# Fitting an antibody around a lysine of Helicobacter FeoA

A lysine sits on a loop of a small Helicobacter protein, offering a long hydrocarbon stem, a charged tip and a backbone open to hydrogen bonding. The protein, our target, is a ferrous iron transporter FeoA-like domain-containing protein, and the binder is an antibody Fv. All structures and binding effects described here come from computation, with nothing measured.

Target sequence: MTLYEGIEGQTYKIIQIKTPDETLAHRLLSLGLTKDSQIFLERFSSNKATLAIQINHSKLALRDSEAQIIIVEPL

Starting design: VH: QVQLQQSGAEVKKPGESLKISCEASGYNFTTDIIGWVRQMPGKGLEWMGIISLPLLSTRYSPPFQGQVTITADRSITTAYLEWSSLKASDTAMYYCAREDLRSRYGIFDPWGQGTLVTVSS VL: DIQMTQSPDSLAVSLGERATINCESSQTLKESPLWNSDLAWYQQKPGQPPKLLISWVSNRASGVPDRFSGSGSGTSFTLTISSLQAEDVAVYYCQQDYRMRITFGQGTRLEIK

Here is the predicted structure of the unmutated complex.
Amino acid sequence: MTLYEGIEGQTYKIIQIKTPDETLAHRLLSLGLTKDSQIFLERFSSNKATLAIQINHSKLALRDSEAQIIIVEPL
Amino acid sequence: QVQLQQSGAEVKKPGESLKISCEASGYNFTTDIIGWVRQMPGKGLEWMGIISLPLLSTRYSPPFQGQVTITADRSITTAYLEWSSLKASDTAMYYCAREDLRSRYGIFDPWGQGTLVTVSS
Amino acid sequence: DIQMTQSPDSLAVSLGERATINCESSQTLKESPLWNSDLAWYQQKPGQPPKLLISWVSNRASGVPDRFSGSGSGTSFTLTISSLQAEDVAVYYCQQDYRMRITFGQGTRLEIK
């Protein structure tokens, strides 16, 4: 499943990042979004265009398109 | 069932432009990667490039970078492969193939039926 | 730039016998903090598009007979057909995928002896 298909208040484990965009991939790596990392899906914006997540003691905002390339599984 | 339907065979002359299509039927086209593969007569499979639909991001194999353009129109679930100026060496079978972004596997399934492009004077 | 080299280029095998096709990568298939590598096998019968047989080195795709198996590690990978059937006449391709940088082997033609 992608992170975009996730449920608010749930924690997921990252399986992989599936994008041909290496600039985006390196940016996600620098934010700590790596395989086996845990992501807490805090909430979606009202139009689901963005989502708030928590990883490694940080809160981050992701775009819907970014969440669609982060492959996850429930914990 | 996901199916890929490609546009029909083309007979062209060197220097002409061409845009061939690959229409996906199924749900959630926005979660797809569409790849293009060339097979020259009697030869093997050559990866040309891909388009990933969430961001319309592309990646080309080095020999094809700048030689073709891969695009998509998400509203009609269609990917395209385009030449601005065909060469006789572009004579080949062209396949599109799908990778599901939701899958952990990096594989192409299904494949389109192929589009034969013949470029001769 | 991982190159995939198959061997042999062609082989002939009697019905019911074992067929073995090898694929060697120019370097170990990479793992990273973000991406998985994948190694797949495709079958292409005359006049048809390629069909997925095996993903993830050894996982058979849905509807693929259990006579097809994949194995390998490091740089060396193998497709095995344990008991050749007439419908298995085809060209077989290995494929690697790392960071959406995809390469195919040159193909191996399999014929009935």
């Amino acid at each position: 499943m992608t992170l975009y298909e996730g449920i608010e208040g749930q924690t997921y484990k990252i399986i992989q990042i599936k994008t041909p965009d290496e600039t985006l991939a390196h940016r996600l790596l620098s934010l700590g979004l790596t395989k086996d990392s845990q992501i807490f899906l805090e909430r979606f914006s009202s139009n689901k265009a963005t989502l708030a997540i928590q990883i490694n003691h940080s809160k981050l905002a992701l775009r819907d398109s970014e969440a669609q390339i982060i492959i996850v599984e429930p914990l | 069932q996901v199916q890929l339907q490609q546009s029909g065979a083309e007979v062209k002359k060197p220097g002409e432009s061409l845009k061939i299509s690959c229409e996906a039927s199924g749900y959630n086209f926005t979660t797809d990667i569409i790849g293009w593969v060339r097979q020259m007569p009697g030869k093997g499979l050559e990866w040309m490039g891909i388009i990933s639909l969430p961001l319309l991001s592309t990646r080309y194999s080095p020999p094809f970078q700048g030689q073709v353009t891969i695009t998509a129109d998400r509203s009609i679930t269609t990917a395209y492969l385009e030449w601005s100026s065909l060469k006789a060496s572009d004579t080949a079978m062209y396949y599109c193939a799908r990778e599901d972004l939701r899958s952990r596997y990096g594989i192409f399934d299904p494949w389109g039926q192929g589009t034969l492009v013949t470029v001769s004077s | 730039d991982i190159q995939m080299t198959q061997s042999p280029d062609s082989l002939a095998v009697s019905l019911g016998e074992r067929a073995t096709i090898n694929c060697e990568s120019s370097q170990t298939l990479k793992e990273s903090p973000l991406w998985n590598s994948d190694l797949a096998w495709y079958q292409q019968k005359p006049g048809q598009p390629p069909k997925l047989l095996i993903s993830w080195v050894s996982n058979r795709a849905s509807g693929v007979p259990d006579r097809f198996s994949g194995s390998g590690s490091g740089t060396s990978f193998t497709l095995t057909i344990s008991s050749l059937q007439a419908e298995d006449v085809a060209v077989y391709y290995c494929q690697q995928d790392y960071r959406m940088r995809i390469t195919f082997g040159q193909g191996t033609r399999l014929e009935i002896k």

Numbering runs sequentially along each chain and follows no antibody scheme. Binder residues are marked VH or VL, and unmarked residues belong to the target. The lysine is K18. In the starting model, CDR-H3 surrounds it, CDR-H2 covers P20, and CDR-L1 reaches from I17 to K35. Each mutant is built on the best design so far, the incumbent, and compared with it.

## CDR-L1 and its neighbours in CDR-H3

The first mutant, VL N36→G, is a poorer predicted binder. The asparagine hydrogen-bonds to K35, whereas the glycine version cannot be placed on the target with confidence. Glycine removes the amide and loosens the backbone, and either could unsettle the loop.

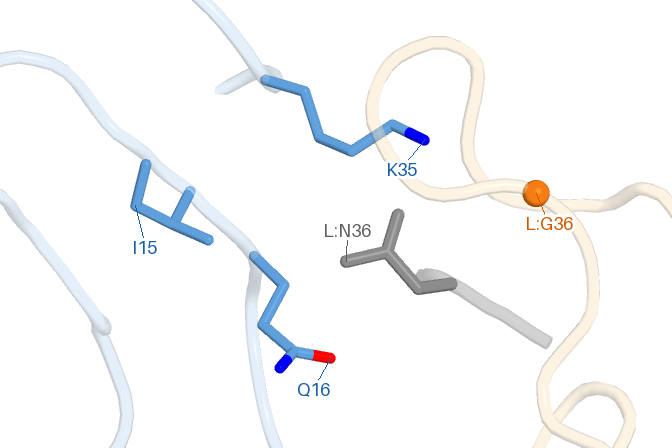
VL N36→G laid onto the earlier pose near I15, Q16 and K35, with the old side chain gray, the new one orange and target residues blue. Here and below, any dashes link polar atoms that lie close in one sampled model; only those that persist from model to model count as bonds in the text.

VL P33→D ranks about level with the incumbent. The proline packs on T34 and shares a backbone hydrogen bond with K35, while the aspartate only grazes L29 and K35. Nearby backbone bonds to Q16, I17 and K35 also go, and VL W35 gains packing on E22. The contacts don't explain why these losses cost so little. The proline stays.

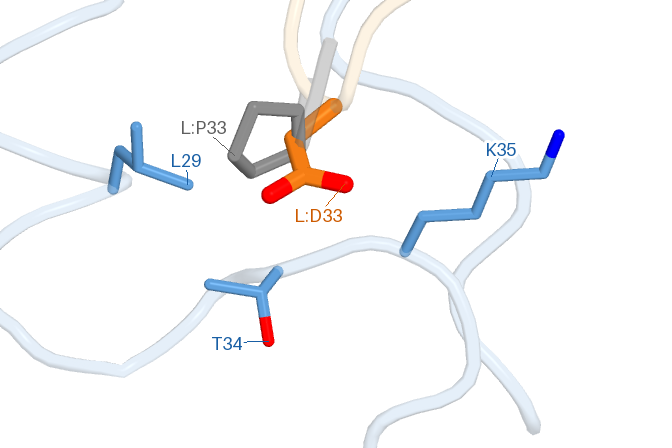
VL P33→D beside L29, T34 and K35.

Combining VH Y105→H with VL L34→I gives a better predicted binder and a new incumbent. Histidine keeps tyrosine's backbone hydrogen bond to K18. Isoleucine, like leucine, bonds to the backbone of I17 and packs on I17, A25 and L29, a hydrophobic patch suited to either. The differences lie nearby: VL W35 now hydrogen-bonds to the T19 backbone, VH E99 packs on K18 and VH P54 on S65, while VL P33 leaves T34. The fit may have settled more snugly, though neither substitution can be credited alone.

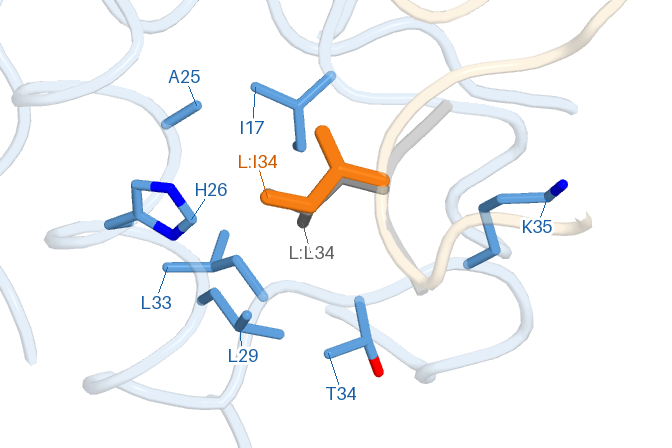
VL L34→I with I17, A25, L29 and neighbouring target residues.

The pair VH E99→W and VL W35→F ranks worse, and its binding geometry is uncertain. The glutamate forms a salt bridge with K18, which a bulky tryptophan cannot do. VL W35 packs on E22 and A25 and bonds to the T19 backbone, and phenylalanine lacks the ring NH for that bond. Either change could be responsible.

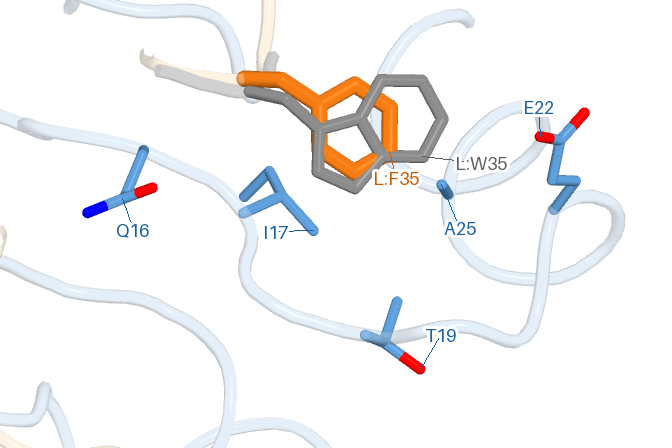
VL W35→F near I17, T19, E22 and A25.

## The arginines of CDR-H3 and CDR-L3

With VH T58→Q and VH R104→F, the design scores far below the incumbent. The threonine only brushes P20, while the arginine packs on I15 and makes a backbone hydrogen bond to Q16. The mutant has no dependable modelled structure on the target, so it is only a guess that a rigid ring fits poorly along this strand.

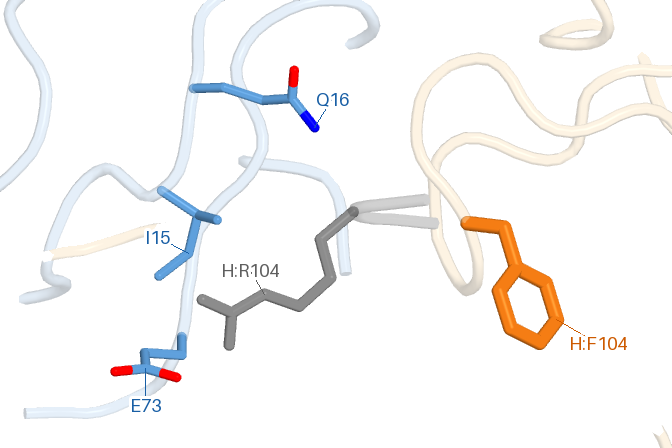
VH R104→F laid onto the earlier pose near I15, Q16 and E73.

VH R102→M together with VL R99→N is predicted to be severely damaging. VH R102 packs on T2 and forms a salt bridge with E5, and VL R99 forms one with E22. Both replacements are neutral, and no reliable complex emerges. Leaving these acidic helix residues short of positive partners is a plausible cause.

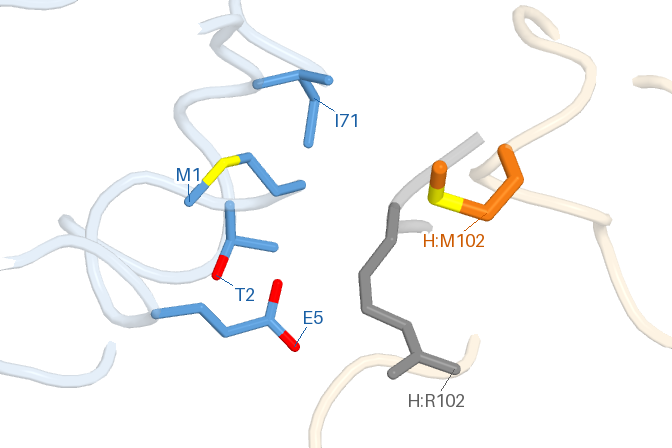
VH R102→M laid onto the earlier pose near M1, T2, E5 and I71.

## CDR-H2 and the surroundings of K18

Making VH S57→G and VH D100→E yields a poorer predicted binder. Serine packs on P20, but glycine hardly reaches it, and VH P54 loses touch with S65. The glutamate retains aspartate's backbone bond to K18. The visible losses point to CDR-H2, although the longer acid may contribute.

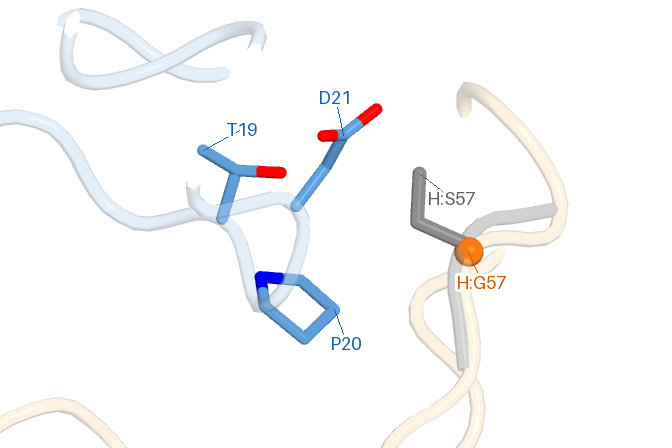
VH S57→G beside T19, P20 and D21.

The mutant carrying VH P54→Y and VH S57→T ranks far worse. The proline lies against S65, Q68 and I69, and the serine against P20; their replacements leave the docking unresolved. A tyrosine may be too large for that helix face, and removing proline could also reshape the loop.

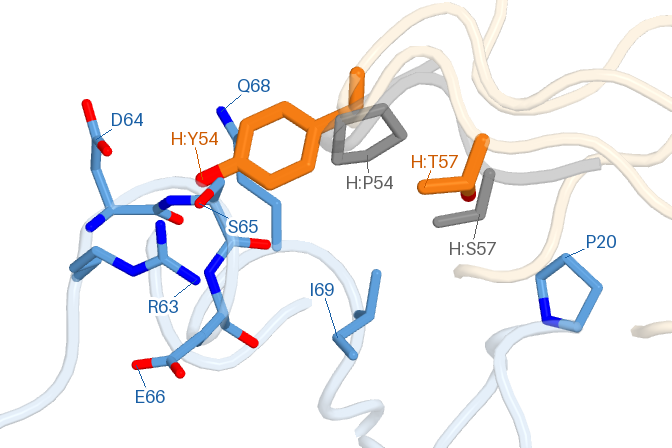
VH P54→Y and VH S57→T laid onto the earlier pose near P20, S65, Q68 and I69.

Next, VH L55→Q with VH E99→N is predicted to bind better, and both are carried forward. Glutamine keeps leucine's packing on S65 and adds a hydrogen bond, a natural match for a serine. Asparagine trades the salt bridge and packing on K18 for a hydrogen bond. The pair's contributions cannot be separated, but a negative charge at VH 99 appears dispensable.

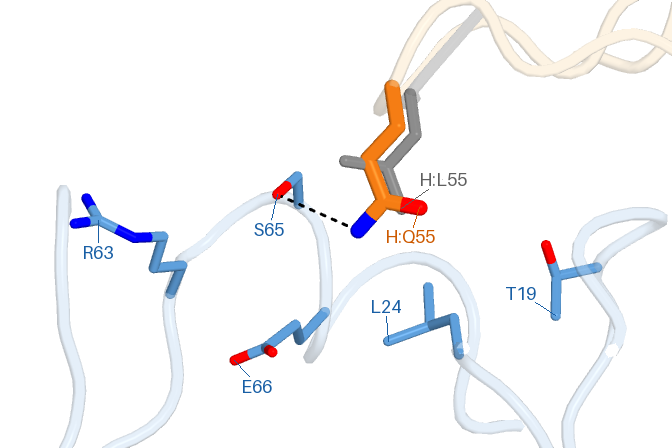
VH L55→Q near T19, L24, R63, S65 and E66.

VH R59→K plus VH S103→R is predicted to be tolerated, with no clear gain, so the incumbent stands. Lysine preserves the packing on P20 and the salt bridge with E22, but gives up arginine's hydrogen bond to the P20 backbone and its packing on E22. VH 103 bonds to K18 through its backbone, which arginine can do as well as serine.

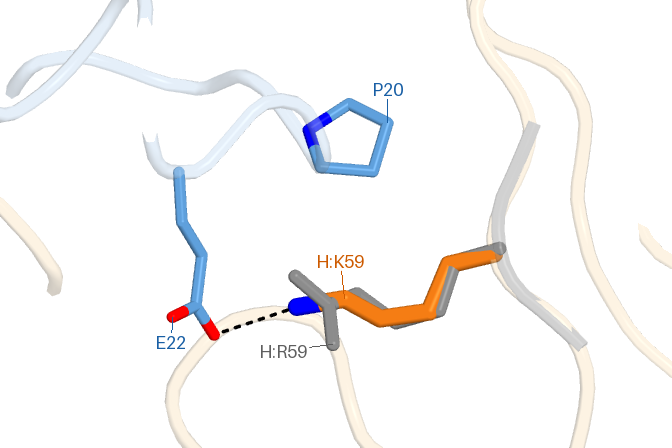
VH R59→K beside P20 and E22.

On its own, VH T58→A scores below the incumbent. Threonine's faint contact with P20 disappears, and the larger changes are elsewhere. VH Q55 moves from S65 to bond with T19 and pack on I69, VH I33 loses its packing on K18, and VH R104 gains a salt bridge with E73. Any effect is probably indirect, through loop shape.

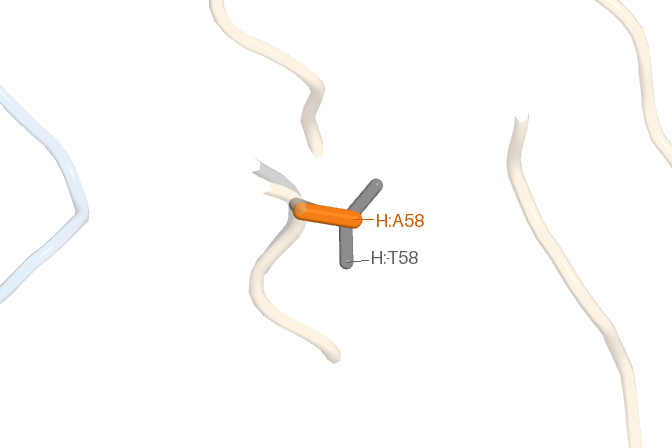
VH T58→A, with no target residue close enough to be drawn.

## The K18 stem and the Q16 strand

Pairing VH L101→D with VL N36→Y is predicted to bind much worse. Leucine packs on K18, whereas aspartate makes only glancing contact with K18 and I71. An acid might seem a good partner for lysine, but this position probably needs to cover the hydrocarbon stem. Meanwhile, tyrosine replaces asparagine's hydrogen bonds to Q16 and K35 with packing on them and on I15, and VH P54 and VH Q55 both lose S65. Both substitutions are suspects.

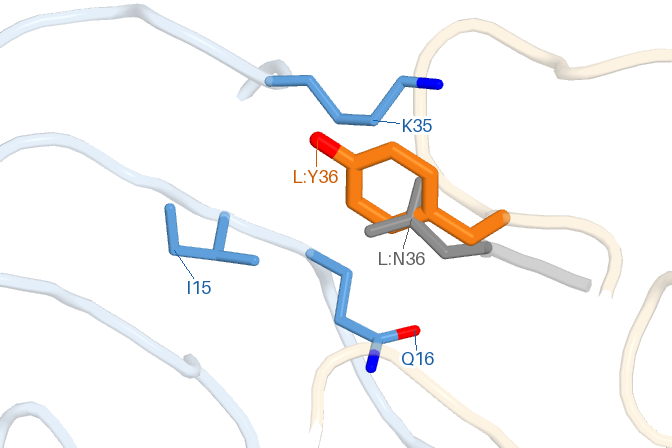
VL N36→Y against I15, Q16 and K35.

## The CDR-H2 rim and CDR-H3

The single substitution VH S57→V is predicted to be advantageous and joins the incumbent. Valine only skims P20 and D21, where serine packed on P20, so direct contact does not explain the gain. VH Q55 switches from S65 to T19 and I69, and VH I33 leaves K18, but those shifts also accompany the poorer VH T58→A mutant. The branched valine may help by steadying the loop.

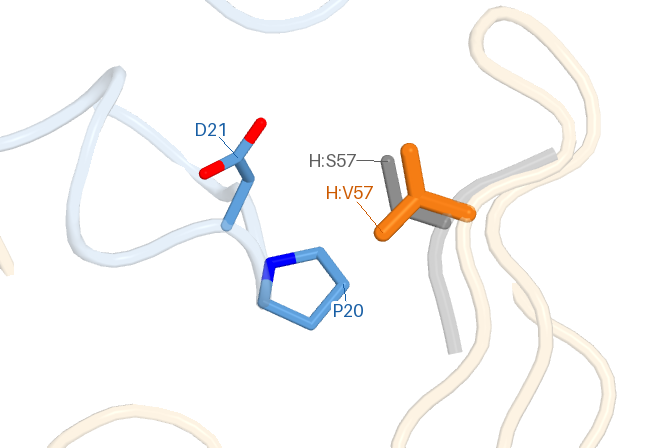
VH S57→V beside P20 and D21.

VH T58→A returns alongside VH R104→P, and this mutant ranks better, replacing the incumbent. Neither threonine nor alanine at VH 58 holds a steady target contact here. Proline gives up arginine's packing on I15 and salt bridge with E73, yet keeps the backbone bond to Q16. VL N36 gains a backbone bond to Q16, and VH R102 leaves T2. Proline may stiffen CDR-H3 in a useful shape. It is the likelier contributor, given the alanine's earlier showing, but the background has changed and proline is never tested alone.

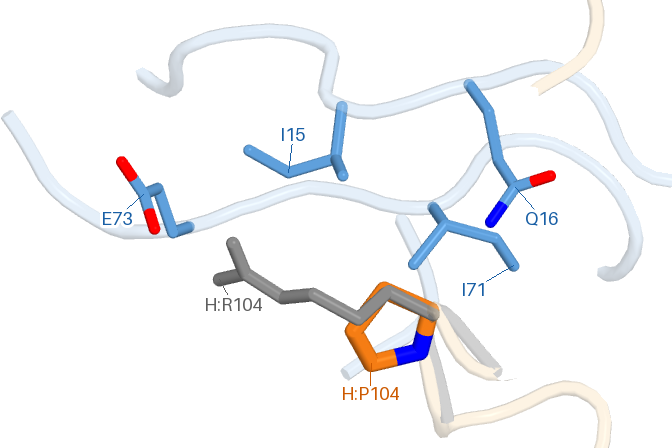
VH R104→P near I15, Q16, I71 and E73.

On this background, VH R59→K with VH S103→R ranks worse and is not kept. As before, lysine holds P20 and the E22 salt bridge while losing the bond to the P20 backbone and the packing on E22, and VH 103 keeps its backbone bond to K18. The contacts don't reveal why the same pair now carries a cost.

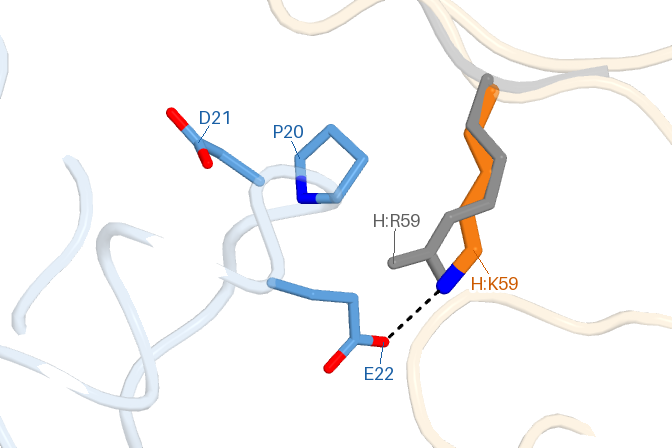
VH R59→K near P20, D21 and E22.

## What this target wants

The best design carries VH L55→Q, VH S57→V, VH T58→A, VH E99→N, VH R104→P, VH Y105→H and VL L34→I. It is a far better predicted binder than the start, with a moderately confident modelled interface.

Final design: VH: QVQLQQSGAEVKKPGESLKISCEASGYNFTTDIIGWVRQMPGKGLEWMGIISLPQLVARYSPPFQGQVTITADRSITTAYLEWSSLKASDTAMYYCARNDLRSPHGIFDPWGQGTLVTVSS VL: DIQMTQSPDSLAVSLGERATINCESSQTLKESPIWNSDLAWYQQKPGQPPKLLISWVSNRASGVPDRFSGSGSGTSFTLTISSLQAEDVAVYYCQQDYRMRITFGQGTRLEIK

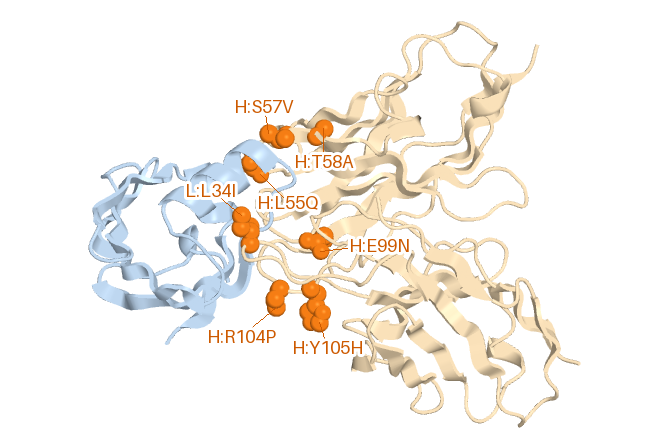
The final complex, with the target pale blue, the binder pale orange and the side chains that differ from the start as orange spheres.

The predictions favor a CDR-H3 that wraps K18 with backbone hydrogen bonds from VH 100, VH 103 and VH 105, a hydrophobic side chain at VH 101, and a small polar partner such as asparagine at VH 99. Along the Q16 strand, backbone bonding seems to matter more than a long side chain at VH 104. CDR-L1 does best with an aliphatic VL 34 against I17, A25 and L29, tryptophan at VL 35 bonding to T19, and asparagine at VL 36 for K35.

Around the acidic residues, the models favor keeping arginines at VH 59, VL 99 and VL 101 for E22, and at VH 102 near E5. In CDR-H2 they favor VH I50 and VH S52 over P20, a compact proline at VH 54, a polar glutamine at VH 55 and valine at VH 57.

The clearest thing to avoid is glycine at VL 36. Other warnings come from paired substitutions and are less certain: large aromatics at VH 54, VH 99, VH 104 or VL 36, an acid at VH 101, and neutralizing the arginines that face E5 and E22.